Design review of a nanobody against a Mycobacterium avium replication-relaxation family protein

The target was a replication-relaxation family protein from Mycobacterium avium, possibly a single domain of it. Its site was mostly helical, with acidic, leucine and histidine side chains on display. All structures and outcomes here were computed, and none was tested by experiment.

Target sequence: MTTPNTGGSDRLHVVLLRLLADHHNALTTAQLRDLATEDLDRVGGVPLVNEVVYRALRTLLRRGTVRRHRSGGRHVQWSLTPSGRAAVHTESRAQ

Starting nanobody: QVKLEESGGGSVQTGGSLRLTCAASGRISSNSAMGWFRQAPGKEREFVSGILRKYGLTGYADSVKGRFTISRDNAKNTVDLQMNSLKPEDTAIYYCAAANSIGTLSDPARYDYWGQGTQVTVSS

Modelled complex:
């Protein structure tokens, strides 16, 4: 099974983990999409949509690197687990 | 072009406080980020704190959480870093940085504009 912290892994997964590590607050799928769009190089490409980001977050959830929760009946929010925070630190040192 | 000017650095005893200010001139977008990085002698530049204008999001390095507070005045295009409970390991040159469009806060390569730095020295 491929891990999210290997050097050839999906760039979207790496960006999502870094966004969750960098910001104090848990973030919604829509906020993550917006912020990931700012970080990804897009020349003539199709914009990032919520479903693509949500599927990536579900993969990270399955791997145990993020957790999902609902606050106040609003949209789902995402945050890092201890495993996810460790994965971000390893990626930063390797680069 | 955006120009950044830091102020407020200096010397203080352990347990003391300092407030750094970074003033930005030039055009700053609604997605702009401003951040503080620091570099001690012989060490790599490290992220301290950042603030993203969109959504009002802030971030802190683990080593400063609870002690440092970042705030922004959009009308003046300034960002302040209130540093409380200072320790000798906080001694470094502190750099203000800005980017017009950025999602992550902690990667120095994502910042397009940098100040010249201000020295903070914390004595024991």
């Amino acid at each position: 099974m491929t891990t999210p912290n290997t050097g050839g892994s999906d760039r979207l997964h790496v960006v999502l983990l870094r966004l969750l590590a960098d910001h104090h607050n848990a973030l919604t799928t829509a906020q993550l999409r917006d912020l990931a769009t700012e970080d990804l190089d897009r020349v003539g490409g199709v914009p990032l949509v919520n479903e693509v980001v949500y599927r990536a977050l579900r993969t990270l959830l399955r791997r145990g690197t993020v957790r999902r929760h609902r606050s106040g009946g609003r949209h789902v929010q995402w945050s890092l687990t201890p495993s996810g925070r460790a994965a971000v630190h390893t990626e930063s040192r390797a680069q | 072009q955006v120009k950044l000017e830091e102020s407020g650095g200096g010397s203080v005893q352990t347990g003391g406080s300092l407030r750094l200010t970074c003033a930005a001139s030039g055009r700053i977008s609604s997605n702009s980020a401003m951040g503080w990085f620091r570099q001690a002698p012989g060490k790599e530049r490290e992220f301290v704190s950042g603030i993203l204008r969109k959504y009002g999001l802030t971030g802190y390095a683990d080593s400063v959480k609870g002690r440092f507070t970042i705030s922004r005045d959009n009308a003046k295009n300034t960002v302040d870093l209130q540093m409380n409970s200072l320790k000798p390991e906080d001694t470094a040159i502190y750099y203000c940085a800005a980017a017009n469009s950025i999602g992550t806060l902690s990667d120095p390569a994502r910042y397009d504009y940098w100040g010249q730095g201000t020295q903070v020295t914390v004595s024991s």

Numbering is sequential along each chain and follows no antibody scheme. The target's helices presented V15, R18, L19, D22, Q31, D34, L35, E38, D39, D41 and R85, and its loops added H23, H24 and L27. The nanobody bound in the model mainly through CDR2 and CDR3. Each variant was built on the current lead, the best design at that point, and compared with it.

Variant 1. The mutation was G to F at position 103 in CDR3, where the glycine backbone hydrogen-bonded to the target's H23 and D39. The prediction was a worse binder, and the starting design remained the lead. The variant could not be placed reliably on the target. A glycine lying this close to the surface probably left no room for a ring.

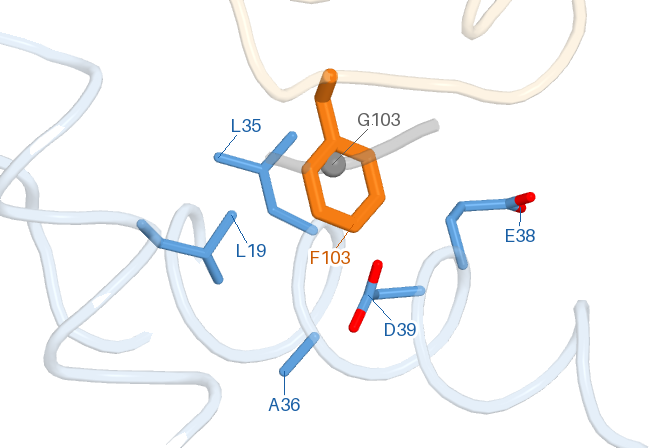
G to F at position 103 near the target's L19, L35, E38 and D39, with the old side chain gray, the new one orange and target residues blue. Throughout, dashed lines are the polar contacts of just the one model drawn; the text counts only contacts that most of the models share.

Variant 2. L to D at position 52 replaced a CDR2 leucine that rested against the target's H23 and L35. The computed outcome was positive for binding, and this became the current lead. D52 made no lasting contact, but CDR3 shifted. Its I102 now packed against the target's D34 and L35, its S101 traded a hydrogen bond to the target's E38 for packing, and its G103 lost its backbone hydrogen bonds. Removing the leucine may have let CDR3 settle differently.

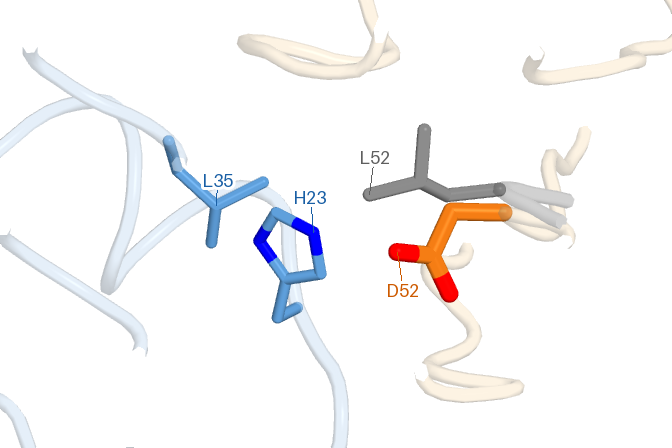
L to D at position 52, with the target's H23 and L35.

Variant 3. G to K at position 103 put a long, positive side chain where glycine now only grazed the target's L19, H23, L35 and D39. Predicted binding fell sharply, and the lead was unchanged. No dependable binding mode emerged. Lysine could in principle pair with the target's D39, but lack of space seemed to matter more than charge.

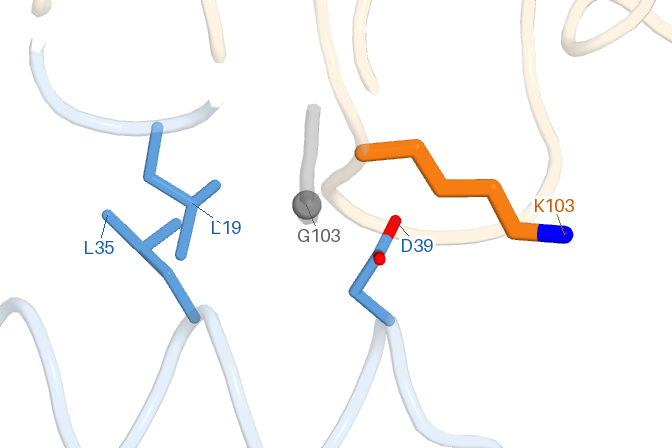
G to K at position 103, with the target's L19, L35 and D39.

Variant 4. This combined G to F at position 103, L to T at position 105 and S to G at position 106, all in CDR3. Beside the lightly touching glycine, L105 packed against the target's D22 and H23, and both L105 and S106 hydrogen-bonded to that aspartate. After these mutations the expected affinity was much lower, so they were dropped. The model found no convincing complex. F103 had already been harmful alone, so the other mutations could not be judged.

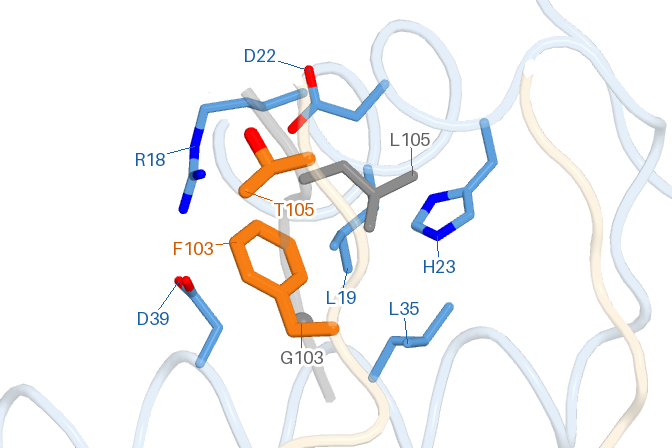
G to F at position 103 and L to T at position 105, with the target's R18, L19, D22, H23, L35 and D39.

Variant 5. L to V at position 105 shortened the side chain lying on the target's D22 and H23. Taken alone, it was predicted to bind less tightly than the current lead and was not kept. Valine retained the backbone hydrogen bond and packing with the target's D22 but no longer reached H23, while the binder's T104 came away from the target's L19. Leucine's extra length probably helped seat the loop.

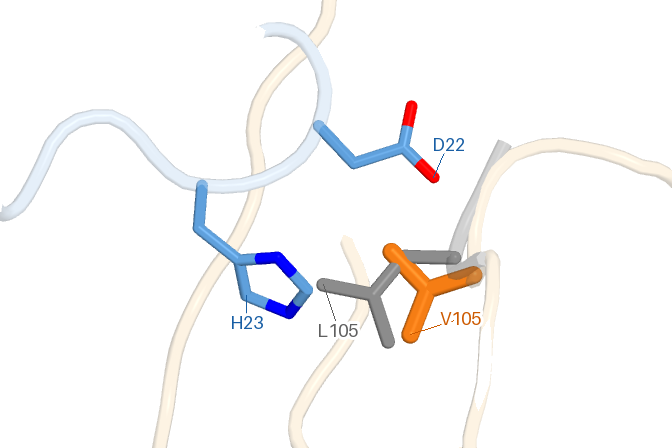
L to V at position 105, with the target's D22 and H23.

Variant 6. The mutation was N to R at position 31 in CDR1, where asparagine had no persistent contact in the current lead. It gave a better predicted binder and was carried forward. R31 formed salt bridges with the target's D34 and E38. Reaching these acids may have helped in this design, though that did not establish a need for positive charge here.

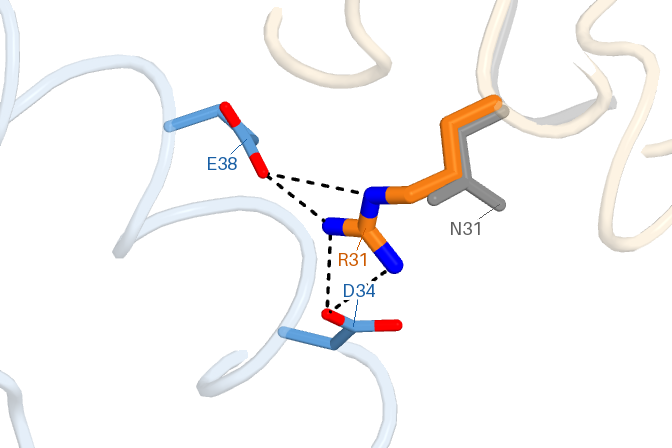
N to R at position 31, with the target's D34 and E38.

Variant 7. A to R at position 99 replaced a CDR3 alanine that had no regular contact with the target. The computed effect on binding was positive, making this the current lead. R99 formed a salt bridge with the target's D39. Arginine's length and charge apparently let it span a gap to an acid that alanine could not reach.

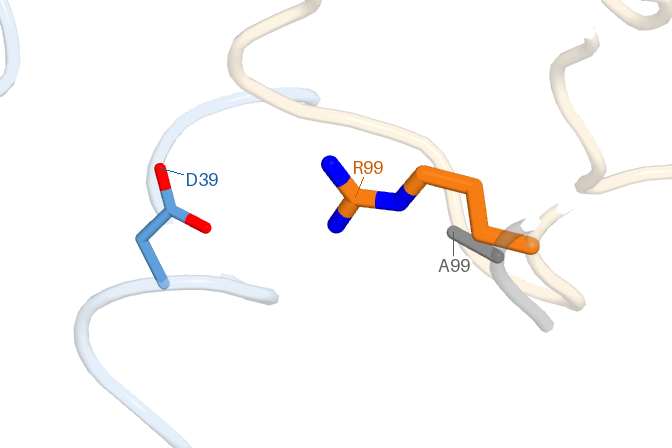
A to R at position 99, with the target's D39.

Variant 8. T to V at position 58 altered a CDR2 residue whose backbone hydrogen-bonded to the backbone of the target's H24. Modelled binding was about flat, and the lead kept threonine. Valine made the same bond. The two residues have similar branched shapes, and a backbone contact presumably had no use for the hydroxyl.

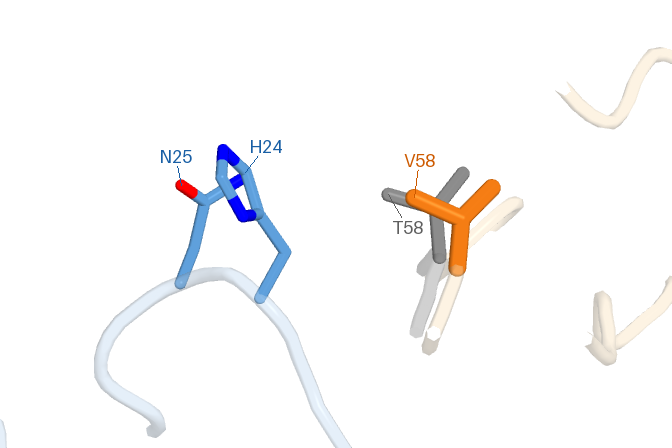
T to V at position 58, with the target's H24 and N25.

Variant 9. G to D at position 59 added an acid where a CDR2 glycine brushed the target's D22, H23 and H24. Predicted affinity was far lower afterwards, and glycine stayed. D59 pressed against the target's D22, bringing like charges together. The binder's L105 lost its backbone bond to that aspartate, and its T104 lost contact with the target's L19. Repulsion and crowding probably disturbed the neighbouring CDR3.

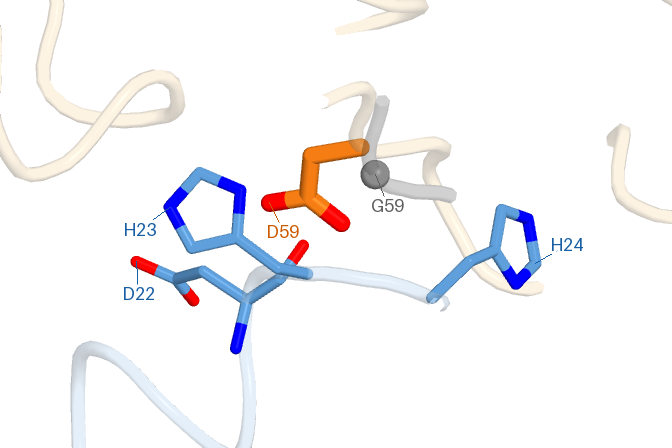
G to D at position 59, with the target's D22, H23 and H24.

Variant 10. S to R at position 106 replaced a serine that hydrogen-bonded to the target's D22 through both backbone and side chain. This variant was expected to bind less tightly than the current lead and was set aside. R106 made a salt bridge and packed with the aspartate, but the serine's hydrogen bonds were gone. The binder's I102 and T104 also lost packing with the target's D34 and R18, respectively. Close hydrogen bonding seemed to suit this spot better than a bulky opposite charge.

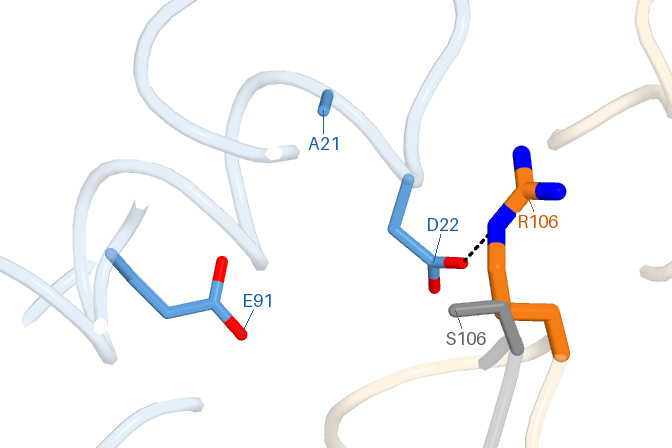
S to R at position 106, with the target's A21, D22 and E91.

Variant 11. This joined Y to R at position 55, G to P at position 59 and G to F at position 103. The CDR2 tyrosine packed against the target's Q31 and D34 and hydrogen-bonded to the latter, while both glycines touched the target lightly. The result was a much worse predicted binder, and none of the mutations was retained. Its placement was too uncertain to read contacts from. F103 was a likely contributor, but the effects could not be separated.

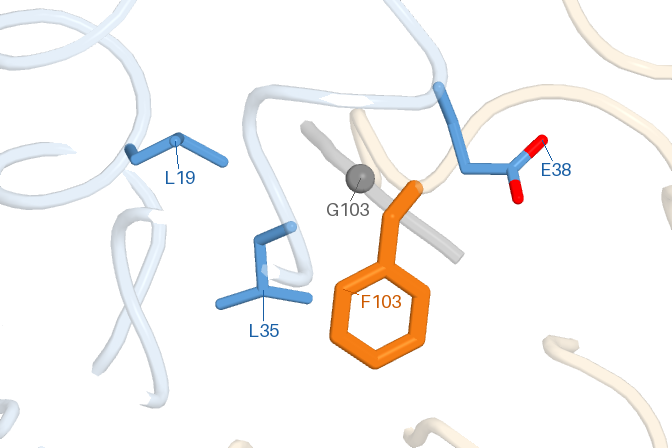
G to F at position 103, with the variant laid onto the earlier design's pose beside the target's L19, L35 and E38.

Variant 12. R to K at position 110 changed a CDR3 arginine that formed a salt bridge with the target's D39 but also lay against the like-charged R42. Computed binding was essentially level with the current lead, which stood. K110 simply packed against the target's D39. Losing an attraction and a repulsion together may have roughly balanced out.

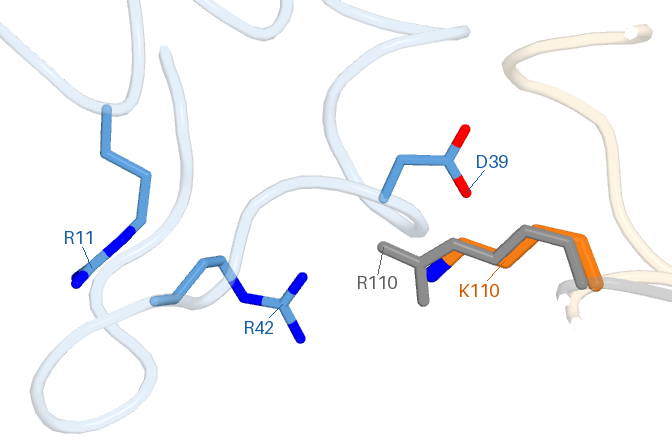
R to K at position 110, with the target's R11, D39 and R42.

Variant 13. Y to R at position 55 was the sole mutation, removing the ring that lay on the target's Q31 and D34 and the hydroxyl that bonded to D34. Predicted binding went down steeply, and tyrosine was retained. R55 still packed against both residues and made a salt bridge with the aspartate, while the binder's D62 gained one with the target's R85. These contacts did not explain the loss. Perhaps the rigid ring fitted in a way a flexible chain could not.

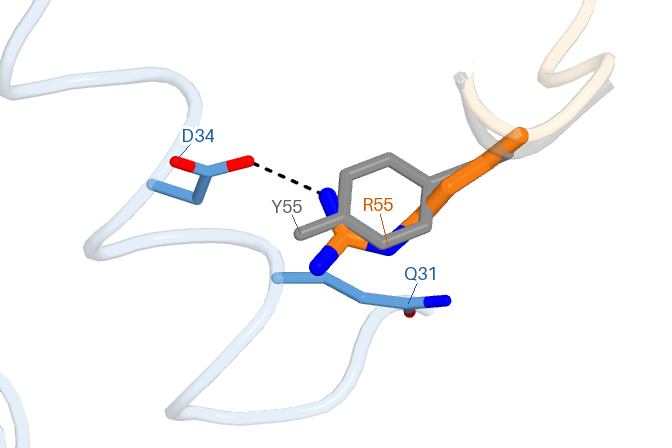
Y to R at position 55, with the target's Q31 and D34.

Variant 14. G to I at position 103 placed a branched hydrophobic residue where glycine skimmed the target's L19, H23 and L35. The expected affinity was much lower, leaving the lead in place. Again the model gave no trustworthy pose. Aromatic, charged and aliphatic replacements had all been unfavorable, suggesting a need for glycine's small size or backbone flexibility.

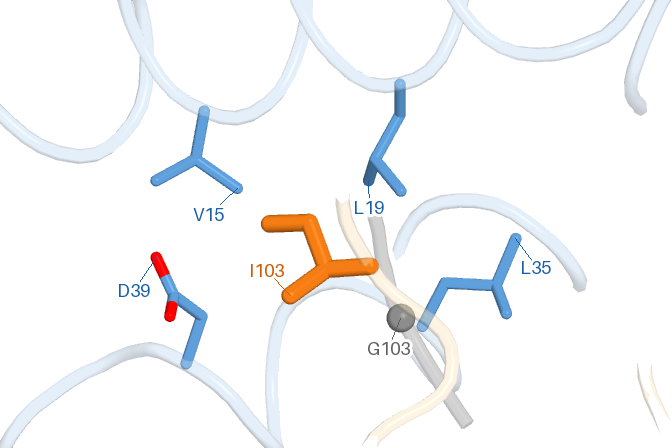
G to I at position 103, with the target's V15, L19, L35 and D39.

Variant 15. I to L at position 102 reshaped the CDR3 side chain that packed against the target's D34 and L35. By itself, it was predicted to bind about as tightly as the current lead and was not adopted. L102 kept the contact with the target's L35 but not D34. Hydrophobic contact with that leucine may have been the more useful part.

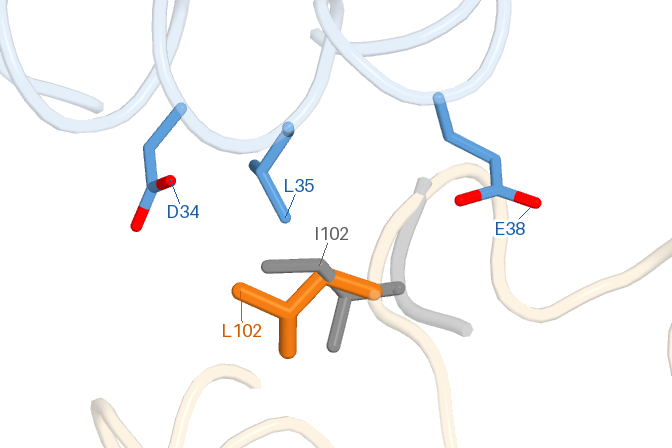
I to L at position 102, with the target's D34, L35 and E38.

Variant 16. This combined T to V at position 58, N to R at position 100 and D to V at position 107. T58 made its backbone bond with the target's H24, and neither CDR3 residue had a stable contact. The prediction was a better binder, and all these mutations entered the current lead. V58 kept the bond, R100 made no consistent contact, and V107 packed against the target's R18. The binder's R110 gained a hydrogen bond to the backbone of the target's D39 and a salt bridge with D41. Since V58 alone had been neutral, the CDR3 pair probably mattered, through new packing or a more positive charge near an acidic site, but neither was isolated.

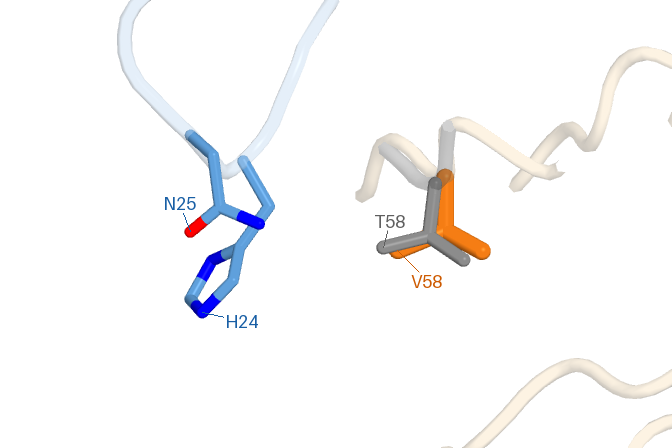
T to V at position 58, with the target's H24 and N25.

Variant 17. The mutations were V to M at position 58, I to H at position 102 and L to V at position 105. The old residues contacted the target at the H24 backbone, at D34 and L35, and at D22 and H23, respectively. The computed outcome was negative for binding, and the lead held. M58 lost the backbone bond and V105 again fell short of the target's H23, although H102 kept its packing and hydrogen-bonded to the backbone of the target's D34. The binder's Y55 gained contact with the target's L35, and its R110 lost the salt bridge to D41. V105 had been unfavorable alone and might account for the decline.

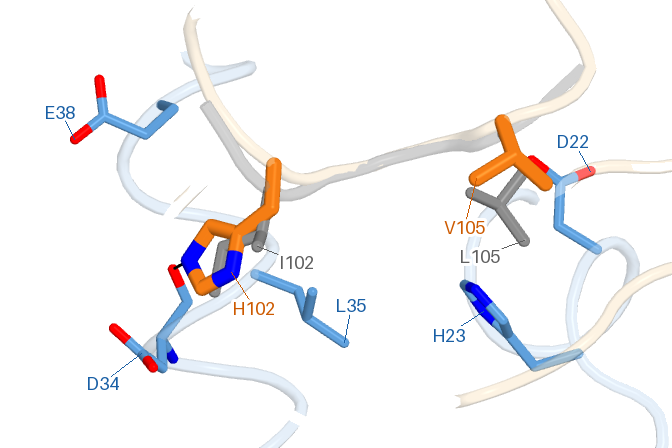
I to H at position 102 and L to V at position 105, with the target's D22, H23, D34, L35 and E38.

Variant 18. This brought together Y to P at position 55, R to Y at position 99 and A to S at position 109. Y55 lay on the target's Q31 and D34, R99 paired with the target's D39, and A109 in CDR3 had no steady partner. Modelled binding dropped heavily, and the variant was discarded. No reliable complex was obtained. Losing the ring at 55 and the charge at 99 were both plausible causes, though no single mutation could be blamed.

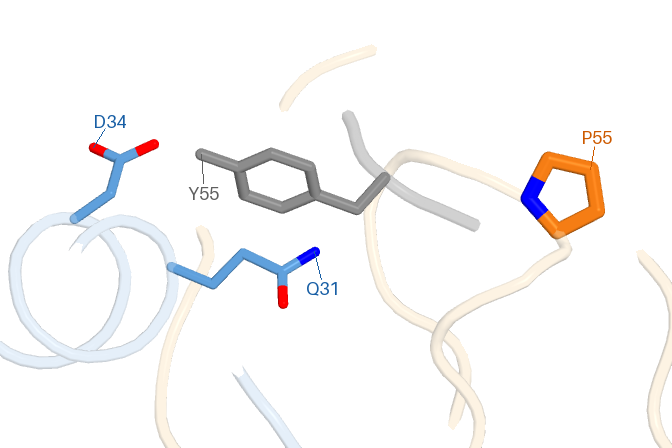
Y to P at position 55, with the variant laid onto the earlier design's pose beside the target's Q31 and D34.

Variant 19. R to D at position 31 reversed the charge of a residue whose salt bridge was by now with the target's D34 only. The predicted affinity was about the same, and the lead kept arginine. D31 made no sustained contact. The salt bridge thus appeared dispensable in this later design, perhaps because other contacts now held the pose.

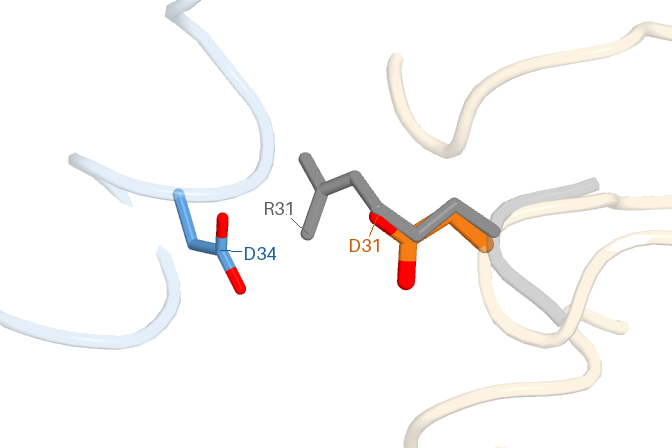
R to D at position 31, with the target's D34.

The best design overall was variant 16, with a confidently modelled interface and far better predicted binding than the start. It carried R31, D52, V58, R99, R100 and V107.

Final nanobody: QVKLEESGGGSVQTGGSLRLTCAASGRISSRSAMGWFRQAPGKEREFVSGIDRKYGLVGYADSVKGRFTISRDNAKNTVDLQMNSLKPEDTAIYYCAARRSIGTLSVPARYDYWGQGTQVTVSS

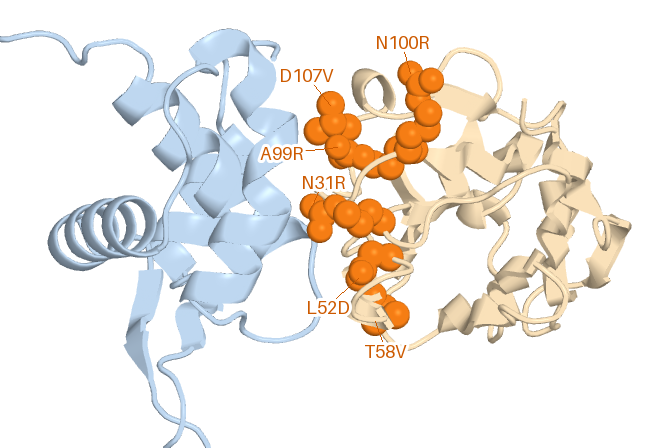
The whole final complex, with the target pale blue, the binder pale orange and the side chains that differ from the start as orange spheres.

The predictions favored a binder whose CDR3 lay close against the target's helices. That meant glycine at 103, T104 against the target's R18, L19 and D39, leucine at 105 to reach the target's H23, and serine at 106 to hydrogen-bond with the target's D22. Isoleucine or leucine at 102 covered the target's L35, and V107 with R100 was favored as part of a combination. In CDR2, they favored tyrosine at 55 against the target's Q31 and D34, aspartate over leucine at 52, and threonine or valine at 58 with its backbone bond to the target's H24. The binder's K54 and L57 also contacted the target but were never varied.

Positive charge was favored where it could reach an acid without displacing a good contact, most clearly at 99 opposite the target's D39. Position 110 accepted arginine or lysine, and position 31 ultimately tolerated either charge. The predictions argued against bulk at 103, an acid at 59, a shorter side chain at 105, and giving up Y55 or S106 for arginine, even when a salt bridge resulted.